Q: A phenylalanine, set in a loop between a glutamine and a lysine, stands out at this site on a DUF1326 domain-containing protein from unclassified Acidobacteriota. What suits the surface around it?

Target: MLSAVALCIPTTGQMAGKPAPAKAAAGGTPWSYDATYIEACSCHLFCPCYFNTQAEHPYCEFQMAIRVNNGKVGTVPLNGAKFWLTGDLGEHWGDQHKSPWLVVTFDPATTQEQRDAIVKILPKLYPTDFGKVDVDEAAISWSVRGTEARAKLANGKGEMVLEQFKGNDGGRSVLHNVKYWTAAKNDGFVMYKSKVHRWEGFGHKFSYSGRNAFTIRIESSGTL

Starting binder, an 86-residue minibinder: QHHHHHDYHITRDQMMVFNRFLHKYLRKLGYKLSDFSPGSPLTDLEVDLFEKMLPKYFEYLEINNGKVNLEDDDEDDEKFFNFFEQ

Structure prediction before any mutation:
Amino acid sequence: MLSAVALCIPTTGQMAGKPAPAKAAAGGTPWSYDATYIEACSCHLFCPCYFNTQAEHPYCEFQMAIRVNNGKVGTVPLNGAKFWLTGDLGEHWGDQHKSPWLVVTFDPATTQEQRDAIVKILPKLYPTDFGKVDVDEAAISWSVRGTEARAKLANGKGEMVLEQFKGNDGGRSVLHNVKYWTAAKNDGFVMYKSKVHRWEGFGHKFSYSGRNAFTIRIESSGTL
Amino acid sequence: QHHHHHDYHITRDQMMVFNRFLHKYLRKLGYKLSDFSPGSPLTDLEVDLFEKMLPKYFEYLEINNGKVNLEDDDEDDEKFFNFFEQ
Repeated sequence: MLSAVALCIPTTGQMAGKPAPAKAAAGGTPWSYDATYIEACSCHLFCPCYFNTQAEHPYCEFQMAIRVNNGKVGTVPLNGAKFWLTGDLGEHWGDQHKSPWLVVTFDPATTQEQRDAIVKILPKLYPTDFGKVDVDEAAISWSVRGTEARAKLANGKGEMVLEQFKGNDGGRSVLHNVKYWTAAKNDGFVMYKSKVHRWEGFGHKFSYSGRNAFTIRIESSGTL
Repeated sequence: QHHHHHDYHITRDQMMVFNRFLHKYLRKLGYKLSDFSPGSPLTDLEVDLFEKMLPKYFEYLEINNGKVNLEDDDEDDEKFFNFFEQ
């Protein structure tokens, strides 16, 4: 007899000795992600975390303003989606893959399908278990102009104002041949220092200046 | 018109050696990295030193054809510090 008896209970995989047919038995869900970042952290300049090593301190308080240039998860397009990550990587993100907290803030223009899709790929991009995750919504302003990069949440909870390092001839300082987390490619870390790197929300507060910051474009893809 | 800027590029190995130089130089000055906490006045010192040292480090790299010694060698590292202090 066919295995249709599982229809009255969705996921009746408790039938002993018989595998239930999965409705989507094909391989995992393909995804792709090409995004540009404005990022700041609490670490001193040239943070050791670039080398996927332990943080120098028992904390690494970061913010990422992210704009997806092109991407998709299954059939859900991500093009133009904006979101913001704030959190603390903590002491053990490198050796134990554990971090204390994360807040994910979506721009109001993102759809629920896009938000669900982004949440599914975040662990592939950032393989660390955050102990507490909160979700919020706020308009994200974004500007990279001249030697300055800015990003701000309209609800006032997060802000970055970054000033570019100048080379000997006034050019940019760009770090390359270093991987950004799990990303397959990046176009180099354009180095900044923070003038403002502040957050207040969900029981967390920090404020830094003169600390490590950068802009970067990454590309990644995979299967969920 | 303003799209093109002359970029300074630094590789992973070059950055690792720079971080070693920066931290050793801070220790020469009597500071410990554990003293750098959020909001500490020592953060301003680190930023100031970084901003002064990085351009000299790029010059040093050019003199050495981009090559660095990944092994921690006090005598070799002192060559850079003498160059930086000139």

A: Each variant edits the template, meaning the best binder so far. All structures and binding outcomes here are computer predictions, not measurements.

Q: M15R and H23V sit in the binder's first helix, P55S in its second. The template has no reliable pose, so their contacts are unknown. Do they strengthen or weaken the complex?

A: They weaken it, in the prediction. The variant also lacks a reliable pose, leaving the cause unclear.

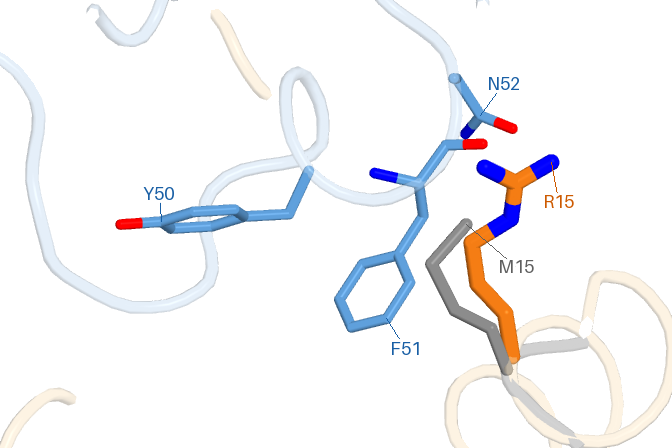
M15R near target Tyr50, Phe51 and Asn52, with the old binder overlaid on the new pose (old side chain gray, new orange, target blue). The close-ups each come from a single predicted structure, whose polar contacts are dashed; some don't hold up in repeat predictions, and the text doesn't count them.

Q: Does D7S, at a loop aspartate with unknown contacts, improve binding?

A: No, predicted binding worsens. A negative charge goes, but no trustworthy pose shows whether that matters.

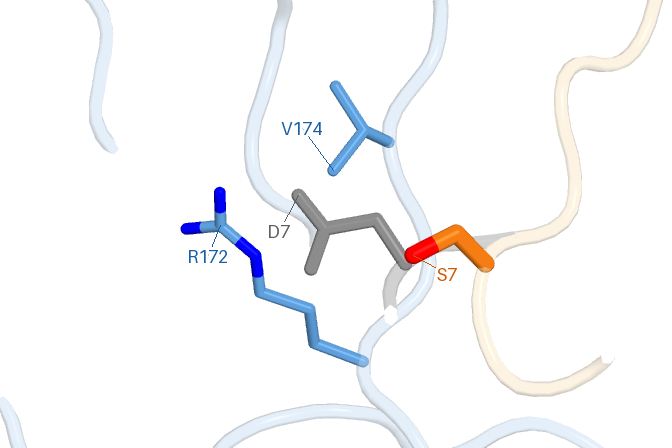
D7S near target Arg172 and Val174.

Q: F18L replaces a first-helix ring, also with unknown contacts. Tighter or looser?

A: Neither; predicted affinity about matches the template's. Binder Leu18 finds no consistent partner.

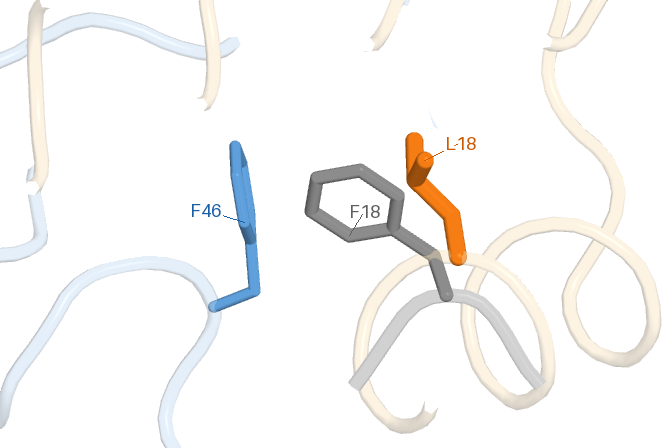
F18L near target Phe46.

Q: Is H9N, at a strand histidine with no established partner, a downgrade?

A: Yes, a predicted downgrade. The pose remains uncertain, so contacts cannot explain it.

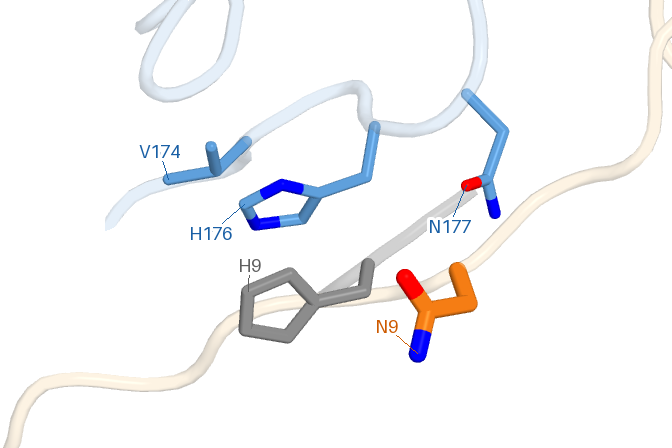
H9N near target Val174, His176 and Asn177.

Q: F18Y adds a hydroxyl to the unplaced first-helix ring. Does the complex strengthen or weaken?

A: Neither, as modelled. Like leucine, tyrosine makes no lasting contact, suggesting this position contributes little in this template.

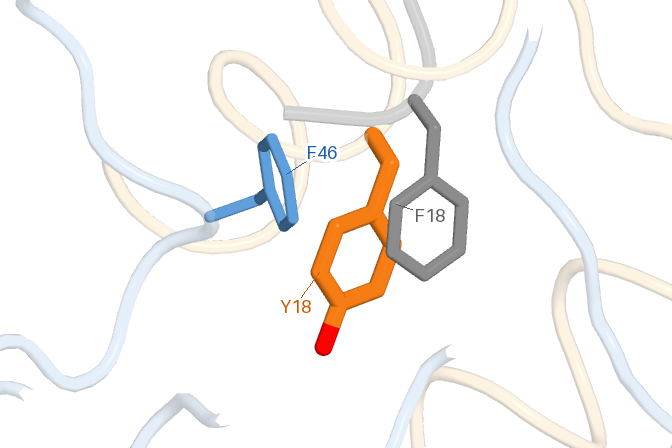
F18Y near target Phe46.

Q: Y8F changes the strand, E51R and E59W the second helix, all without known contacts. Does binding improve?

A: No, it is predicted to worsen. With no dependable pose, none can be singled out.

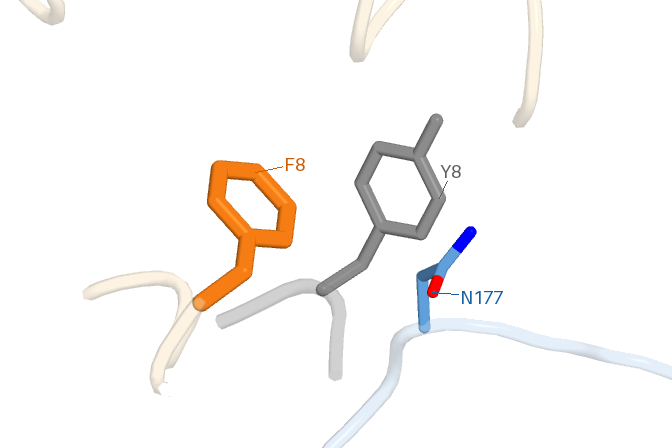
Y8F near target Asn177, with the old binder overlaid on the new pose.

Q: L42F and F50M alter second-helix residues whose partners are unknown. Tighter or looser?

A: Predicted tighter, so this becomes the template. Binder Met50 rests against target Leu45, Phe46 and Phe165, while binder Phe42 has no stable contact. A flexible, nonpolar chain plausibly suits that hydrophobic patch, but either edit could be responsible.

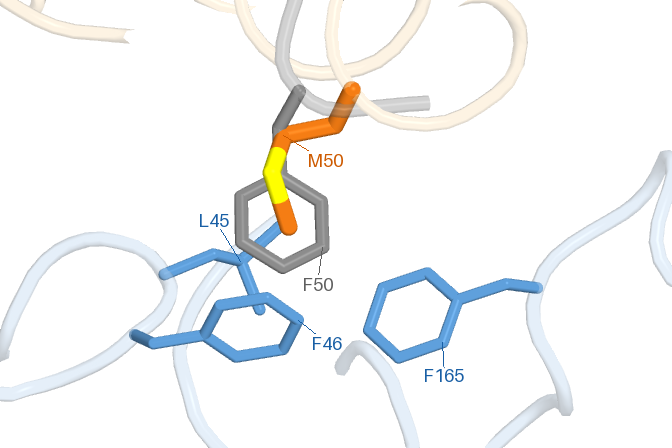
F50M with target Leu45, Phe46 and Phe165.

Q: Binder Phe58, in the second helix, only grazes target Asn168 and Ser173. Is F58Y a downgrade?

A: No, a large predicted upgrade, and it is carried forward. The added hydroxyl hydrogen-bonds to target Ser173, probably anchoring the helix against the target's strand. Binder Met50 loses contact with target Leu45.

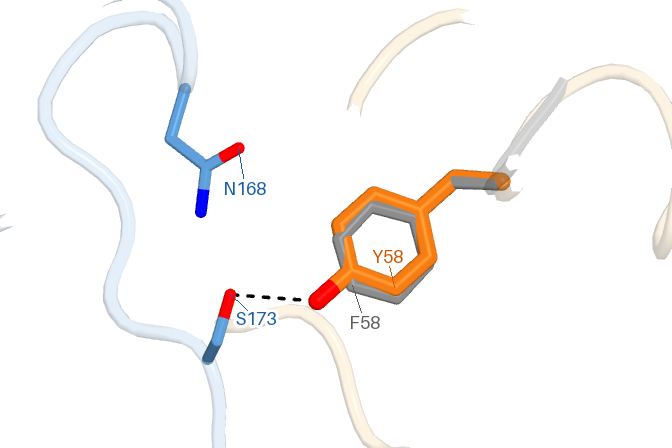
F58Y with target Asn168 and Ser173.

Q: Binder Val47, in the same helix, lies against target Gly210. Does V47A strengthen or weaken the complex?

A: It greatly weakens the modelled complex. Alanine only brushes target Leu45, Lys193 and Gly210. Contacts shift elsewhere: some form, but binder Asp7, Asn19 and Leu33 lose links to target Arg172, Phe46 and His44, respectively. Glycine has no side chain, so valine's bulk likely fills space that alanine cannot.

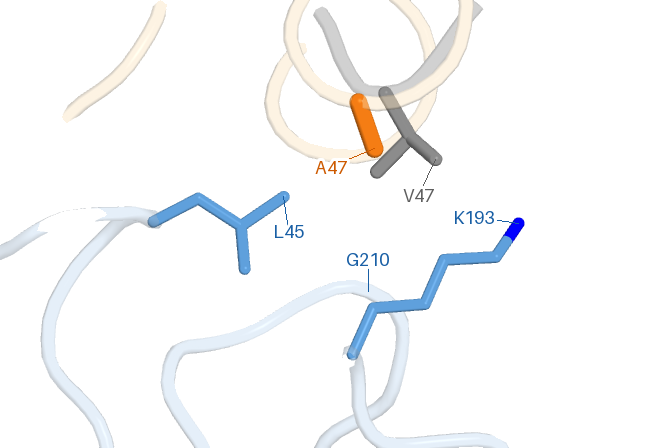
V47A with target Leu45, Lys193 and Gly210.

Q: Binder His9 contacts target Val174 and hydrogen-bonds to His176. Binder Glu51 contacts target Phe165, bonds to Lys166's backbone and forms a salt bridge with Lys193. Do H9F and E51Q improve binding?

A: No, predicted binding is much worse. Binder Phe9 keeps the packing but cannot make the side-chain hydrogen bond; Gln51 keeps its backbone partner but loses target Lys193. Bonds from binder Asp7 and Arg12 to the target's backbone also go. Either edit's lost polar pairing could account for the drop.

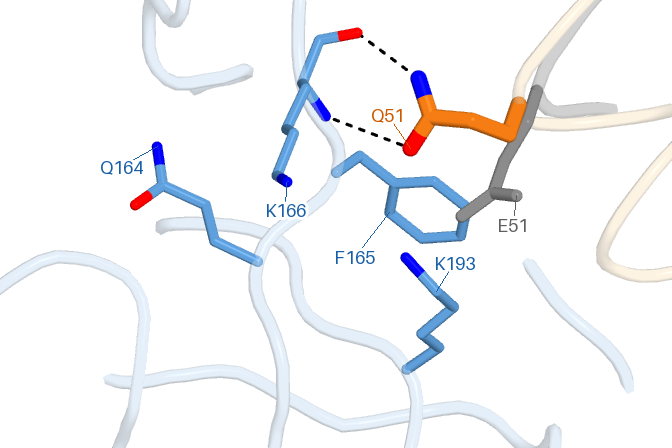
E51Q with target Gln164, Phe165, Lys166 and Lys193.

Q: Binder Phe18 now leans on target Phe46, and binder Leu33, in a loop, on target His44. Is the F18Q, L33M variant tighter or looser?

A: Far looser, by prediction, with no reliable pose left. A polar amide may suit the target's ring poorly, or methionine may fit worse than leucine; the two are not separated.

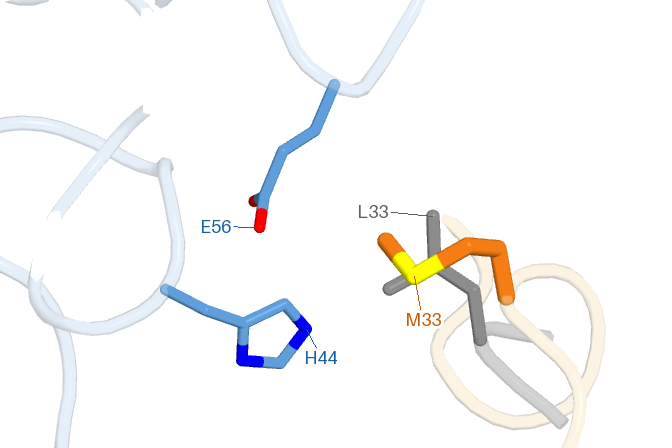
L33M near target His44 and Glu56.

Q: Binder Ser37, in a loop, hardly reaches target Arg211. Is S37P a downgrade?

A: No, essentially a lateral move in the prediction, so the template stays. Proline is equally peripheral, and the loop apparently tolerates its rigidity.

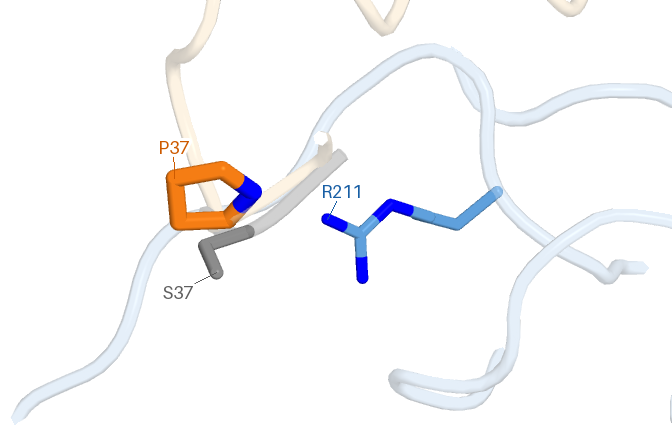
S37P with target Arg211.

Q: Binder Pro38, in that loop, meets target Tyr208; binder Thr43, in the second helix, skims target Ser209. Do P38F and T43I strengthen or weaken the complex?

A: Neither, as computed. Binder Phe38 still meets target Tyr208, and Ile43 settles against target Arg211, but binder Phe36 loses its backbone hydrogen bond to that arginine. Gain and loss may cancel.

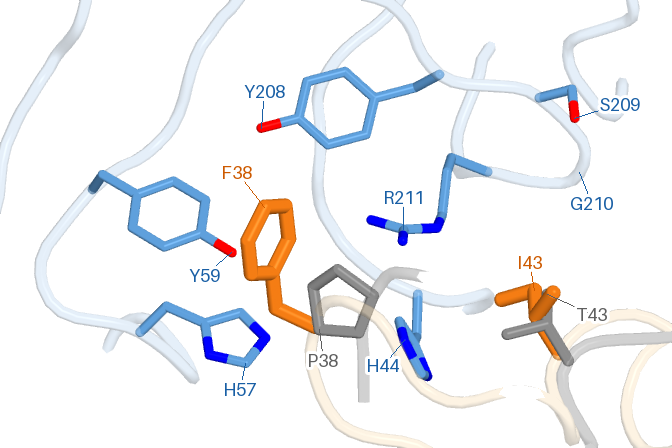
P38F and T43I near target Tyr208, Ser209 and Arg211, with the old binder overlaid on the new pose.

Q: In binder loops, His6 grazes target Gly171 and Arg172, and Leu33 contacts target His44. Binder Leu54, in the second helix, lies against target Phe165. Do H6Y, L33G and L54Q improve binding?

A: No, predicted binding falls sharply and the pose becomes unreliable. Losing two nonpolar contacts is a plausible cause, though the tyrosine could contribute too.

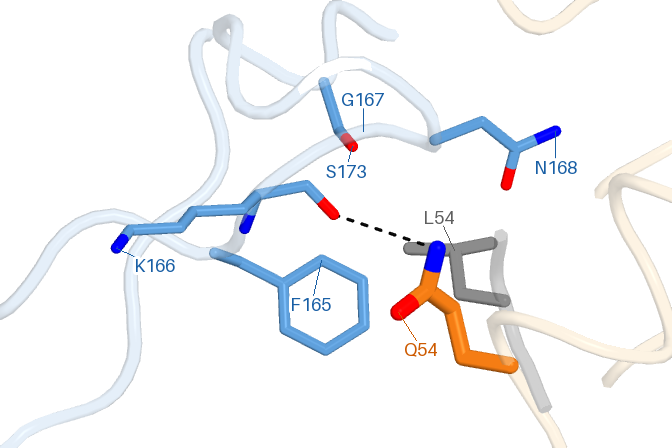
L54Q near target Phe165, Lys166 and Gly167.

Q: Binder Tyr8 touches target Asn168 and pairs, backbone to backbone, with target Arg172 and Val174. Is Y8H tighter or looser?

A: Neither; expected affinity is about the same. The Asn168 contact goes, as does binder Pro55's with target Gly167, but the pairing survives. The backbone seems to do the main work here.

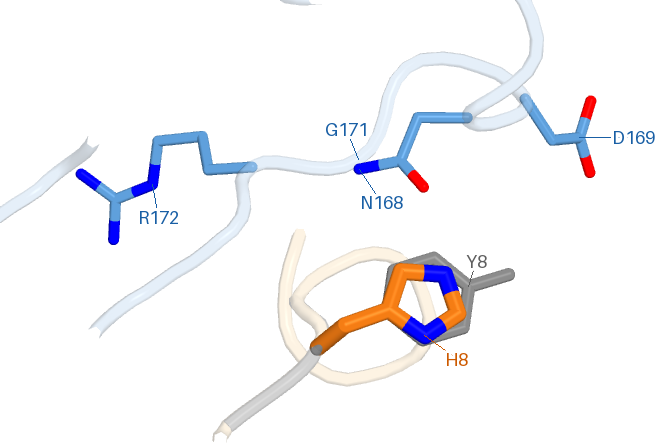
Y8H near target Asn168, Gly171 and Arg172.

Q: Is S37Q, at the loop serine just within reach of target Arg211, a downgrade?

A: No, the predicted move is sideways. Glutamine, like proline, scarcely engages the arginine, suggesting a permissive position.

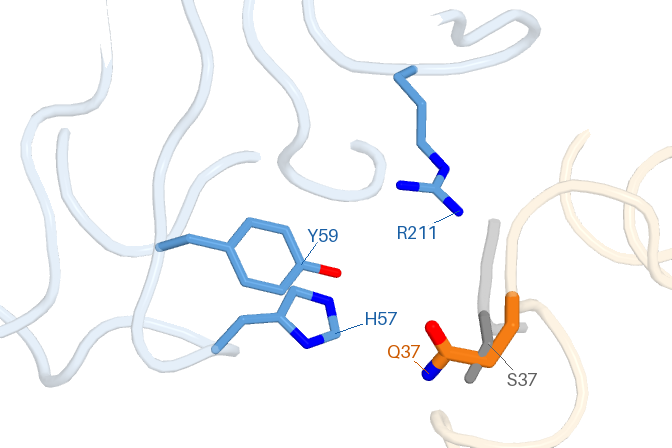
S37Q near target His57, Tyr59 and Arg211.

Q: Binder Tyr8 has its strand pairing and target Asn168 contact, first-helix Leu22 brushes target Leu45, and Met50 contacts target Phe46 and Phe165. Do Y8R, L22F and M50F strengthen or weaken the complex?

A: They strengthen the predicted complex and are kept. Binder Arg8 retains the backbone pairing, Phe22 still only brushes target Leu45, and Phe50 lies against target Leu45 and Phe165. Binder Phe18 and Leu54 lose their contacts with target Phe46 and Phe165, respectively. The contacts do not clearly explain the gain, and no edit earns sole credit.

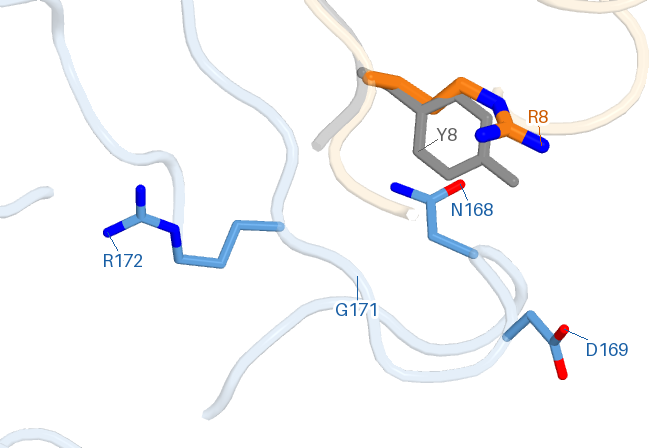
Y8R near target Asn168, Asp169 and Arg172.

Q: Which design comes out best?

A: That last variant, with a confidently modelled interface and far better predicted binding than the start. It carries Y8R, L22F, L42F and F58Y; position 50 is phenylalanine again.

Final binder: QHHHHHDRHITRDQMMVFNRFFHKYLRKLGYKLSDFSPGSPFTDLEVDLFEKMLPKYYEYLEINNGKVNLEDDDEDDEKFFNFFEQ

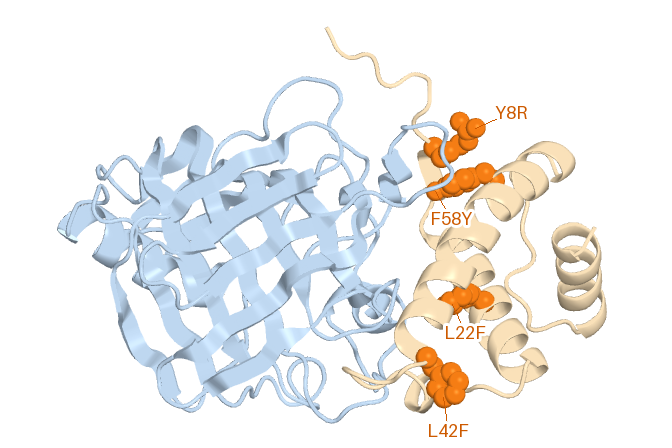
The final complex, with the target pale blue, the binder pale orange and side chains differing from the start as orange spheres.

Q: What does this target want from a binder?

A: The predictions favor a strand, binder positions 8 to 10, pairing by backbone with target Arg172, Val174 and His176. Position 8 accepts varied side chains, while Asp7 forms a salt bridge with target Arg172 and His9 hydrogen-bonds to target His176. Next, binder Arg12, Met15 and Met16 gather around target Phe51, though none is varied alone.

On the binder's second helix, the clearest preferences are tyrosine at 58, reaching target Ser173, and valine over alanine at 47, against target Gly210. Combined edits also point to a large nonpolar residue at 50 beside target Phe165, glutamate at 51 facing target Lys193, and loop Leu33 against target His44. Binder position 37 appears tolerant.

The predictions argue against shrinking binder Val47 or removing Tyr58's hydroxyl and, less certainly, against replacing Asp7, His9, Leu33 or Glu51, or making positions 18 and 54 strongly polar.